The target is a DUF2019 domain-containing protein from Actinomycetes.

Target sequence: MTSSVPPDVPALIERYEALAVAWDTEAVAKRANKIFDQLHAIALHLRPDAEGRKRLEALLAHPNRGVRLKAAGDCLAWASPAAVSALEELVTPRGRHSLSAETTLQEFRAGRMSVDW

Starting minibinder: MDELERKLVEAILAYVSEQGDELKFIDVRLFYPDPSEGKPVAIARVRTKDKPIEALVAEEVGGKITVRPATDEEKYLFNASDLD

The predicted pose of the binder on its target:
């Protein structure tokens, strides 16, 4: 018979990646909020553990700029230097999510963004 | 970002701040309703501590910047820009 076990870290990262790709292009607010909440729940599960944090930081090099933006935002919970660098790389050269990355950095550095929720 | 883009983003952030809530996430993009004018309008999806916010639009009309909830049609424009 099956038992309830928590998903392992590689499975959670695969799910996070798929959800972040979907988040990047989802135009319907109700669905976007649901995807965001699922991404947040995965990040909450992963960030207390060093392996979880390392696996999220691996997504900062993802080819999809939306995945990089979302993962960088989650990695700011521990002020990840890699997340700051990933956001800076999104700002210049100008491209998809450059405005979001620049705004996120400004608000984080100014202490106006809640990152540990 | 150029001066107009900054003003649009700052207006969105001020609108959120007036709600008395802490910013958790922002995804802001630009679209150009009249490409011949080259004048952007900003649309943002913003998350705050106490409530999800669907989408906000910031635009400059007659030298004044306004912020309001996005219409359903405007939400579909969210994916139109490759440059945000």
């Amino acid at each position: 018979m099956t038992s309830s076990v928590p998903p392992d870290v590689p499975a959670l990262i695969e799910r996070y990646e798929a959800l972040a790709v979907a988040w990047d292009t989802e135009a319907v607010a109700k669905r976007a909020n649901k995807i965001f909440d699922q991404l947040h729940a995965i990040a909450l599960h992963l960030r207390p553990d060093a392996e979880g944090r390392k696996r999220l930081e691996a997504l900062l090099a993802h080819p999809n700029r939306g995945v990089r933006l979302k993962a960088a935002g989650d990695c700011l919970a521990w002020a990840s230097p890699a997340a700051v660098s990933a956001l800076e790389e999104l700002v210049t050269p100008r491209g998809r999510h450059s405005l979001s990355a620049e705004t996120t950095l400004q608000e984080f550095r100014a202490g106006r963004m809640s990152v540990d929720w | 970002m150029d001066e107009l883009e900054r003003k649009l983003v700052e207006a969105i952030l001020a609108y959120v701040s007036e709600q008395g809530d802490e910013l958790k996430f922002i995804d802001v993009r630009l679209f150009y309703p009249d490409p011949s004018e080259g004048k952007p309008v900003a649309i943002a999806r913003v998350r705050t501590k106490d409530k999800p916010i669907e989408a906000l639009v910031a635009e400059e009309v007659g030298g004044k910047i306004t912020v309001r909830p996005a219409t359903d049609e405007e939400k579909y424009l969210f994916n139109a820009s490759d440059l945000d």

All structures and binding effects here are computed rather than measured, and they may be mistaken.

## Trial 1

Would ordering R29E/L30A/P52A give me a better binder than the starting design?

Prediction: No, an equivalent one. Binder Arg29, on the first strand, pairs with target Asp24 but lies near the like-charged Arg96. Glu29 pairs with Arg96 instead, which may be an even trade. Binder Ala30 gives up most of leucine's contact with target Leu99, and loop position 52 stays peripheral. The starting design is kept.

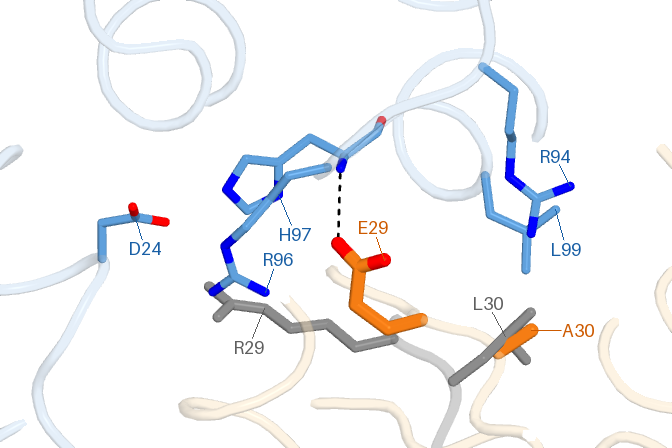
R29E and L30A near target Asp24, Arg96, His97 and Leu99, with old side chains gray, new ones orange and target residues blue. In every panel, a dashed line is a polar contact in that particular model; a bond that most other predictions lack is treated as absent in the text.

## Trial 2

Before I put L30W/Y76A/D82E on the order sheet, does it hurt binding?

Prediction: Yes, binding suffers. Binder Glu82 gains a salt bridge to target Arg96, but Trp30 finds no partner beyond target Leu99. On the binder's second helix, removing the Tyr76 ring leaves target Ala27 largely uncovered, a plausible cost.

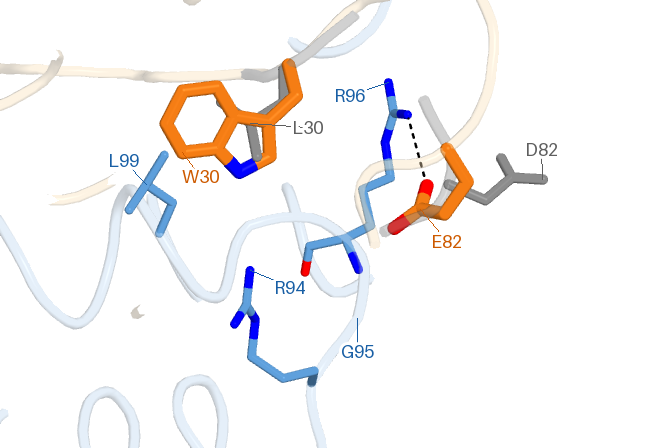
L30W and D82E near target Arg94, Arg96 and Leu99.

## Trial 3

Could you advise me whether M1V/L23S/R47Y/L83N weakens or strengthens the binder's grip?

Prediction: It weakens it greatly. Binder Ser23 keeps the backbone hydrogen bond to target Ser114 but loses leucine's packing against Glu107 and Met113. Binder Tyr47 trades a salt bridge with target Asp37 for a hydrogen bond to Trp23, and binder Val1 lacks the old backbone bond to target Glu102. These losses seem to outweigh binder Asn83 reaching target Arg96.

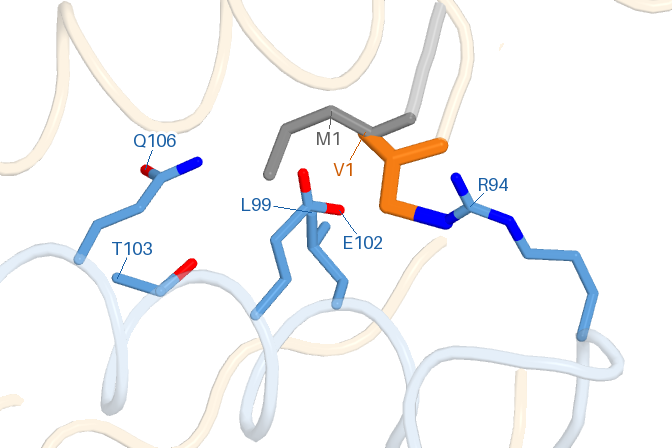
M1V near target Leu99 and Glu102.

## Trial 4

Would V9I/K75N/N79A give me a better binder?

Prediction: Yes, a better one. On the binder's first helix, Ile9 meets target Leu99 and Thr103 as valine did, with an extra carbon that may improve the fit. Binder Ala79 gives up a hydrogen bond to the backbone of target Thr25 but rests against both Thr25 and Ala27. Binder Asn75 remains marginal, while binder Ile53 gains contact with target Trp23. No mutation can be credited alone, and all three carry forward in the best design so far.

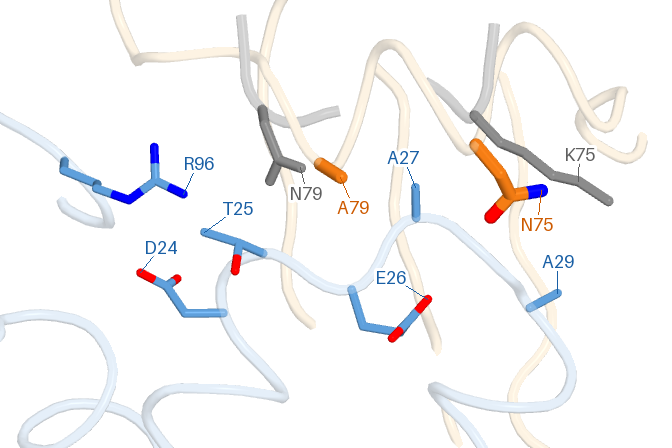
N79A and K75N near target Thr25, Ala27 and Ala29.

## Trial 5

Before I order I9L/E22K/F25I/V28A, does it hurt binding?

Prediction: Yes, binding suffers badly. Binder Phe25, on the first strand, spans target Trp23, Phe36 and Lys70, whereas Ile25 reaches only Phe36. A broad ring probably suits this aromatic patch better. Binder Ala28 also loses packing against target Ser100. Binder Leu9 keeps the same partners, and Lys22 adds a hydrogen bond to the backbone of target Gly111 without rescuing the design.

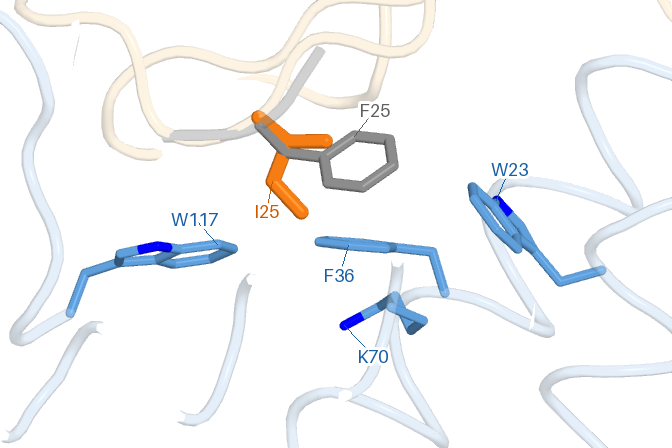
F25I near target Trp23, Phe36 and Lys70.

## Trial 6

Does L13Q/I26V/L83E/D84E weaken or strengthen the grip?

Prediction: It weakens it greatly. Binder Leu13 lies against target Thr103 and Glu107. Gln13 adds hydrogen bonds to Gln106 and Glu107, but partly burying a polar group may cost more than they return. Binder Val26 still meets target Thr103, Glu83 touches target Arg96, and Glu84 has no steady partner. The binder's first helix also loses contacts with target Arg94 and Leu99.

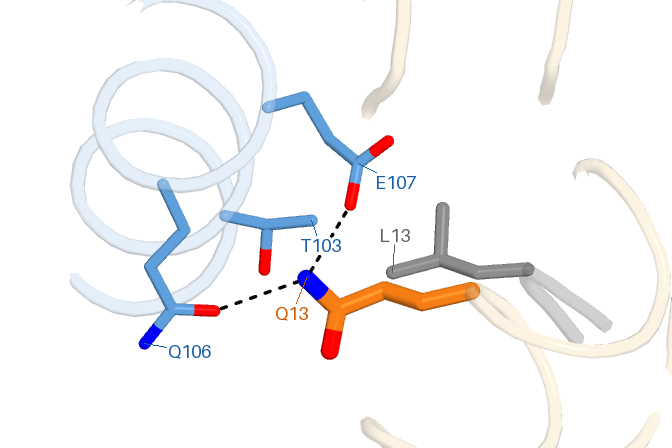
L13Q near target Thr103, Gln106 and Glu107.

## Trial 7

Would ordering D27E/Y76F/A79P/L83M improve on the best design so far?

Prediction: No, it gives a worse binder. Binder Asp27 hydrogen-bonds to target Ser100. The longer Glu27 loses that bond and approaches target Asp24, where like charges probably repel. Binder Phe76 and Pro79 preserve packing against target Ala27, with Pro79 adding a backbone bond to Arg96, and binder Met83 makes little contact.

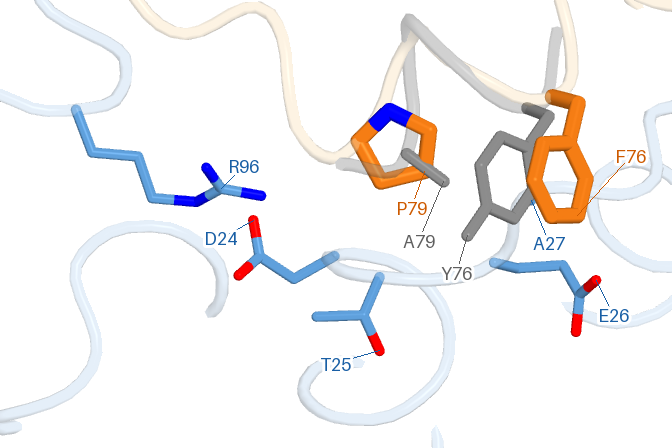
A79P and Y76F near target Thr25, Ala27 and Arg96.

## Trial 8

Before I put I9F/V28Y/D82F/L83I on the order sheet, does it hurt binding?

Prediction: Yes, binding suffers. Binder Phe9 shifts from target Leu99 toward Glu107, and binder Tyr28 extends to target Thr103. Binder Leu13 and Ile26 both lose Thr103, suggesting that the new rings crowd out well-fitted neighbours. Phe82 and Ile83, in the binder's tail, hardly engage the target.

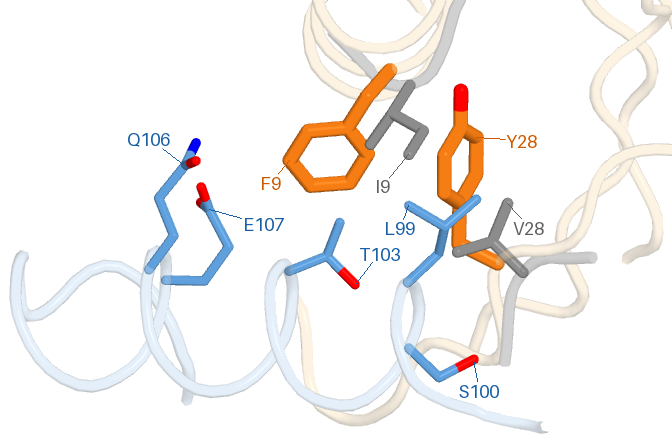
V28Y and I9F near target Leu99, Thr103 and Glu107.

## Trial 9

Could you advise me whether K24L/R47K/I65V/D84N weakens or strengthens the grip?

Prediction: It strengthens it. Binder Asp84 only grazes target Arg94, but Asn84 makes a backbone hydrogen bond to it and settles against Arg96, His97 and Leu99. Binder Leu24 exchanges lysine's hydrogen bond to target Ser114 for packing and keeps Trp117. Binder Lys47 retains target Phe36 and Trp117 without the Asp37 salt bridge, and Val65 lies off the interface. The seated tail may explain the gain, though it is not tested alone. All four mutations join the best design so far.

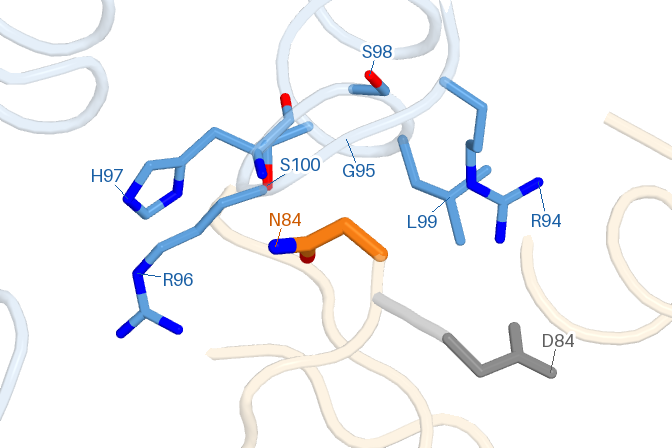
D84N near target Arg94, Arg96, His97 and Leu99, with the old binder laid onto the new pose.

## Trial 10

Would R6S/L13A/V28I/D82E give me a better binder than I have now?

Prediction: No, a worse one. Binder Ser6 loses arginine's salt bridge to target Glu102, and Glu82 loses the one that Asp82 now makes with target Arg96. Binder Ala13 seems too short to cover target Thr103 and Glu107. Binder Ile28 keeps valine's contacts, so the other mutations are likelier causes.

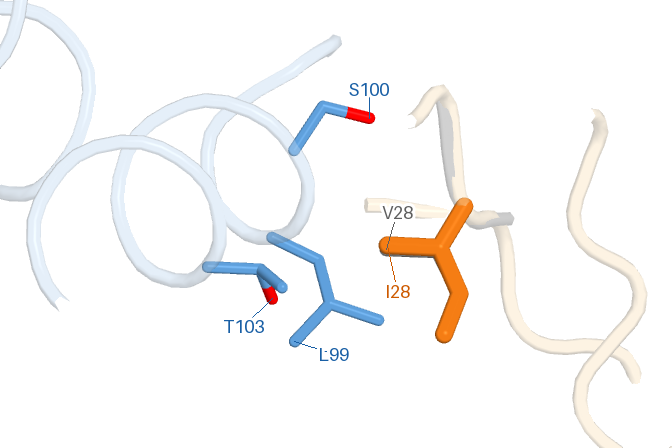
V28I near target Leu99, Ser100 and Thr103.

## Trial 11

Before I order E5K/F25H/A79R, does it hurt binding?

Prediction: Yes, binding suffers. On the binder's first helix, Lys5 replaces a salt bridge to target Arg94 with a likely repulsion. Binder His25, like isoleucine earlier, keeps target Phe36 but loses Trp23 and Lys70. Binder Arg79 gains a hydrogen bond to the backbone of target Trp23, apparently too little to compensate.

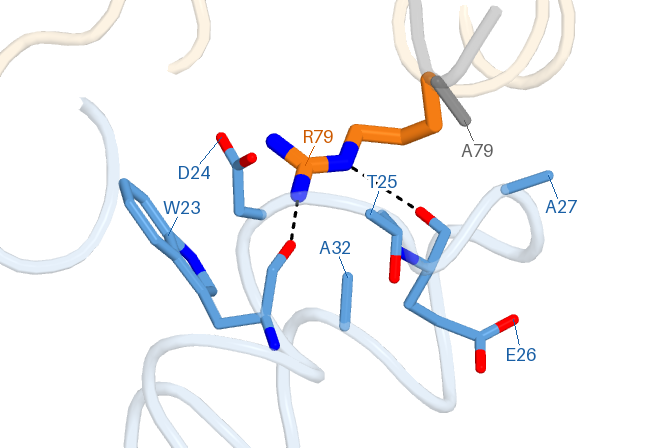
A79R near target Trp23, Glu26 and Ala27.

## Trial 12

Does E22N/L30Y/R45M/K47I weaken or strengthen the grip?

Prediction: It weakens it greatly. On the binder's second strand, Arg45 lies against target Trp23 and hydrogen-bonds to the backbone of Glu26. Met45 cannot donate that bond and scarcely reaches Trp23. Binder Asn22 also loses the hydrogen bond to target Ser114. Binder Tyr30 and Ile47 keep their predecessors' partners, so the lost anchors offer the clearest explanation.

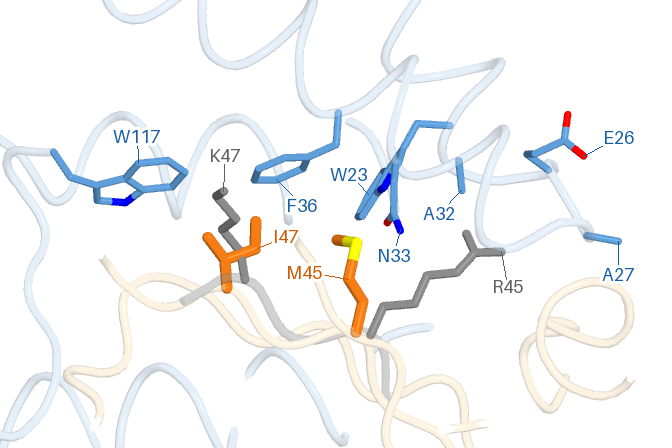
R45M and K47I near target Trp23, Glu26, Phe36 and Trp117.

## Trial 13

Would ordering R6N/I9V/E22L/R29V give me a better binder?

Prediction: No, a worse one. Binder Asn6 loses the salt bridge to target Glu102, Leu22 the hydrogen bond to target Ser114, and Val29 the bonds to target Asp24. Unlike the glutamate in trial 1, Val29 finds no replacement charge partner. Returning to binder Val9 also drops contact with target Thr103.

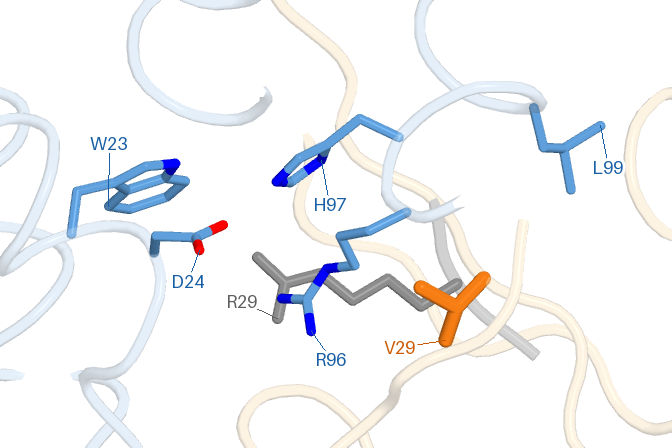
R29V near target Asp24, Arg96 and Leu99.

## Trial 14

Before I put D27Q/R29E/R45L/P52W on the order sheet, does it hurt binding?

Prediction: Yes, binding suffers. Binder Gln27 keeps a hydrogen bond to target Trp23 but loses Ser100, and binder Leu45 still meets Trp23 but cannot bond to the backbone of Glu26. This time binder Glu29 forms no salt bridge with target Arg96, so that pairing seems to depend on its surroundings. Binder Trp52 stays peripheral, while Tyr76 and Ala79 lose contact with target Ala27.

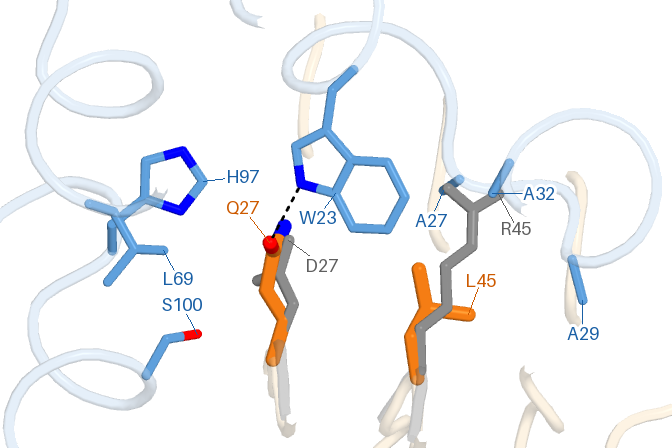
D27Q and R45L near target Trp23, Ala29, Leu69 and Ser100.

## Trial 15

Could you advise me whether E5Q/L30F/N75D weakens or strengthens the grip?

Prediction: It weakens it greatly. Neutral Gln5 on the binder loses the salt bridge to target Arg94. Binder Phe30 still meets target Leu99, but binder Ile9 no longer does, perhaps because the ring crowds it. Binder Asp75 remains marginal. The contacts do not fully explain so large a drop.

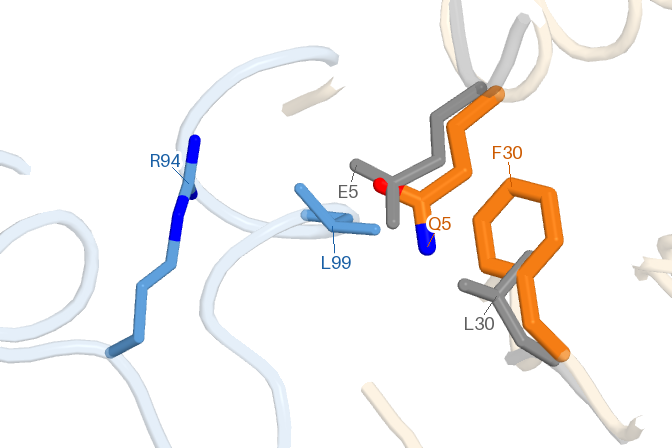
L30F and E5Q near target Arg94 and Leu99.

## Trial 16

Would I9A/D27N/R29S improve on the best design so far?

Prediction: No, it gives a worse binder. Binder Ala9 no longer reaches target Thr103, and Ser29 loses target Asp24 without finding another partner. Binder Asn27 keeps the bond to target Ser100 and switches its other bond from Trp23 to His97. Binder Arg45 and Ile53 also lose target Trp23, suggesting a looser fit there.

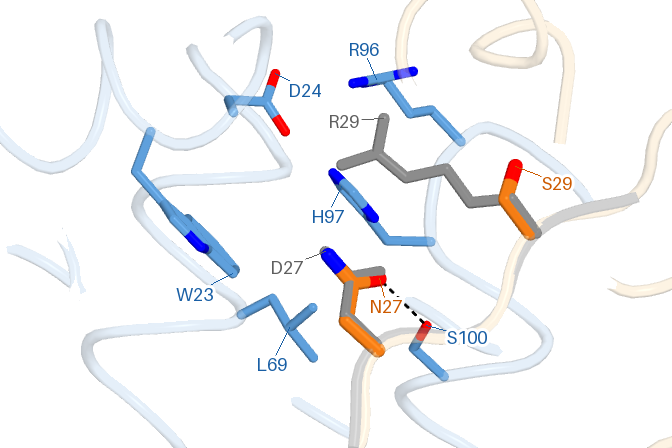
D27N and R29S near target Trp23, Asp24, His97 and Ser100.

## Trial 17

Before I order E5P/L24E/S81D, does it hurt binding?

Prediction: Yes, binding suffers. Binder Pro5 cannot form the salt bridge to target Arg94, and Asp81 loses serine's backbone bond to target Arg96. Binder Glu24 keeps target Trp117 but loses Ser114, and its charge may suit the indole ring less well than leucine does.

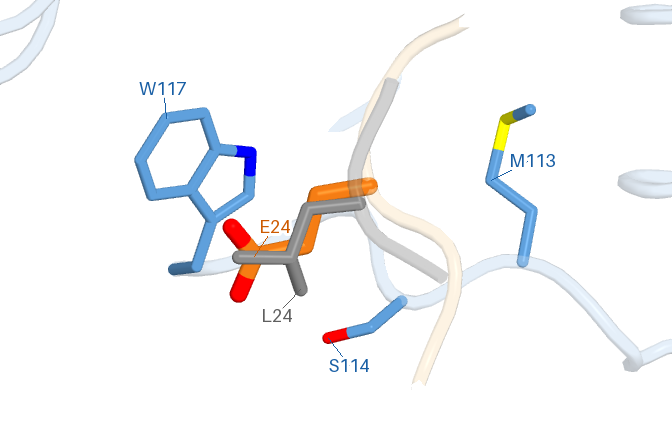
L24E near target Met113, Ser114 and Trp117.

## The best design

The design from trial 9 has the best predicted binding overall and a confidently modelled interface. It carries V9I/K24L/R47K/I65V/K75N/N79A/D84N.

Final sequence: MDELERKLIEAILAYVSEQGDELLFIDVRLFYPDPSEGKPVAIARVKTKDKPIEALVAEEVGGKVTVRPATDEENYLFAASDLN

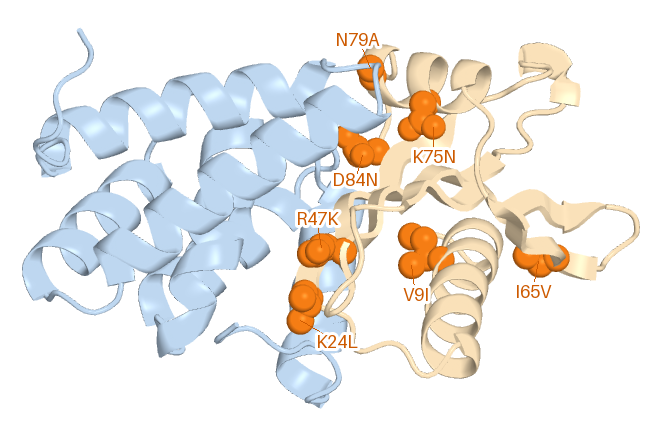
The whole final complex, with the target pale blue, the binder pale orange and side chains that differ from the start as orange spheres.

## What this target wants

Because mutations come in groups, each preference is an inference. The predictions favor medium aliphatic side chains over target Leu99, Thr103, Glu107 and Met113, supplied by binder Ile9, Leu13, Leu23, Ile26 and Val28. They also favor binder Phe25 against target Trp23 and Phe36, Leu24 and Lys47 against target Trp117, and Tyr76 and Ala79 over target Ala27.

Around this packing, the favored polar links join binder Glu5 to target Arg94, Arg6 to target Glu102, Glu22 to target Ser114, Asp27 to target Trp23 and Ser100, and Arg45 to the target's Glu26 backbone. Binder position 29 seems to want a charge partner, most consistently as arginine with target Asp24. The binder's tail is favored with Ser81, Asp82 and Asn84 along target Arg94 to Leu99.

The predictions argue against aromatic rings at binder positions 9, 28 and 30, smaller or polar replacements at 13, 23 and 25, a longer side chain at 27, and losing the negative charge at 5. New hydrogen bonds seldom appear to repay lost packing or a broken salt bridge.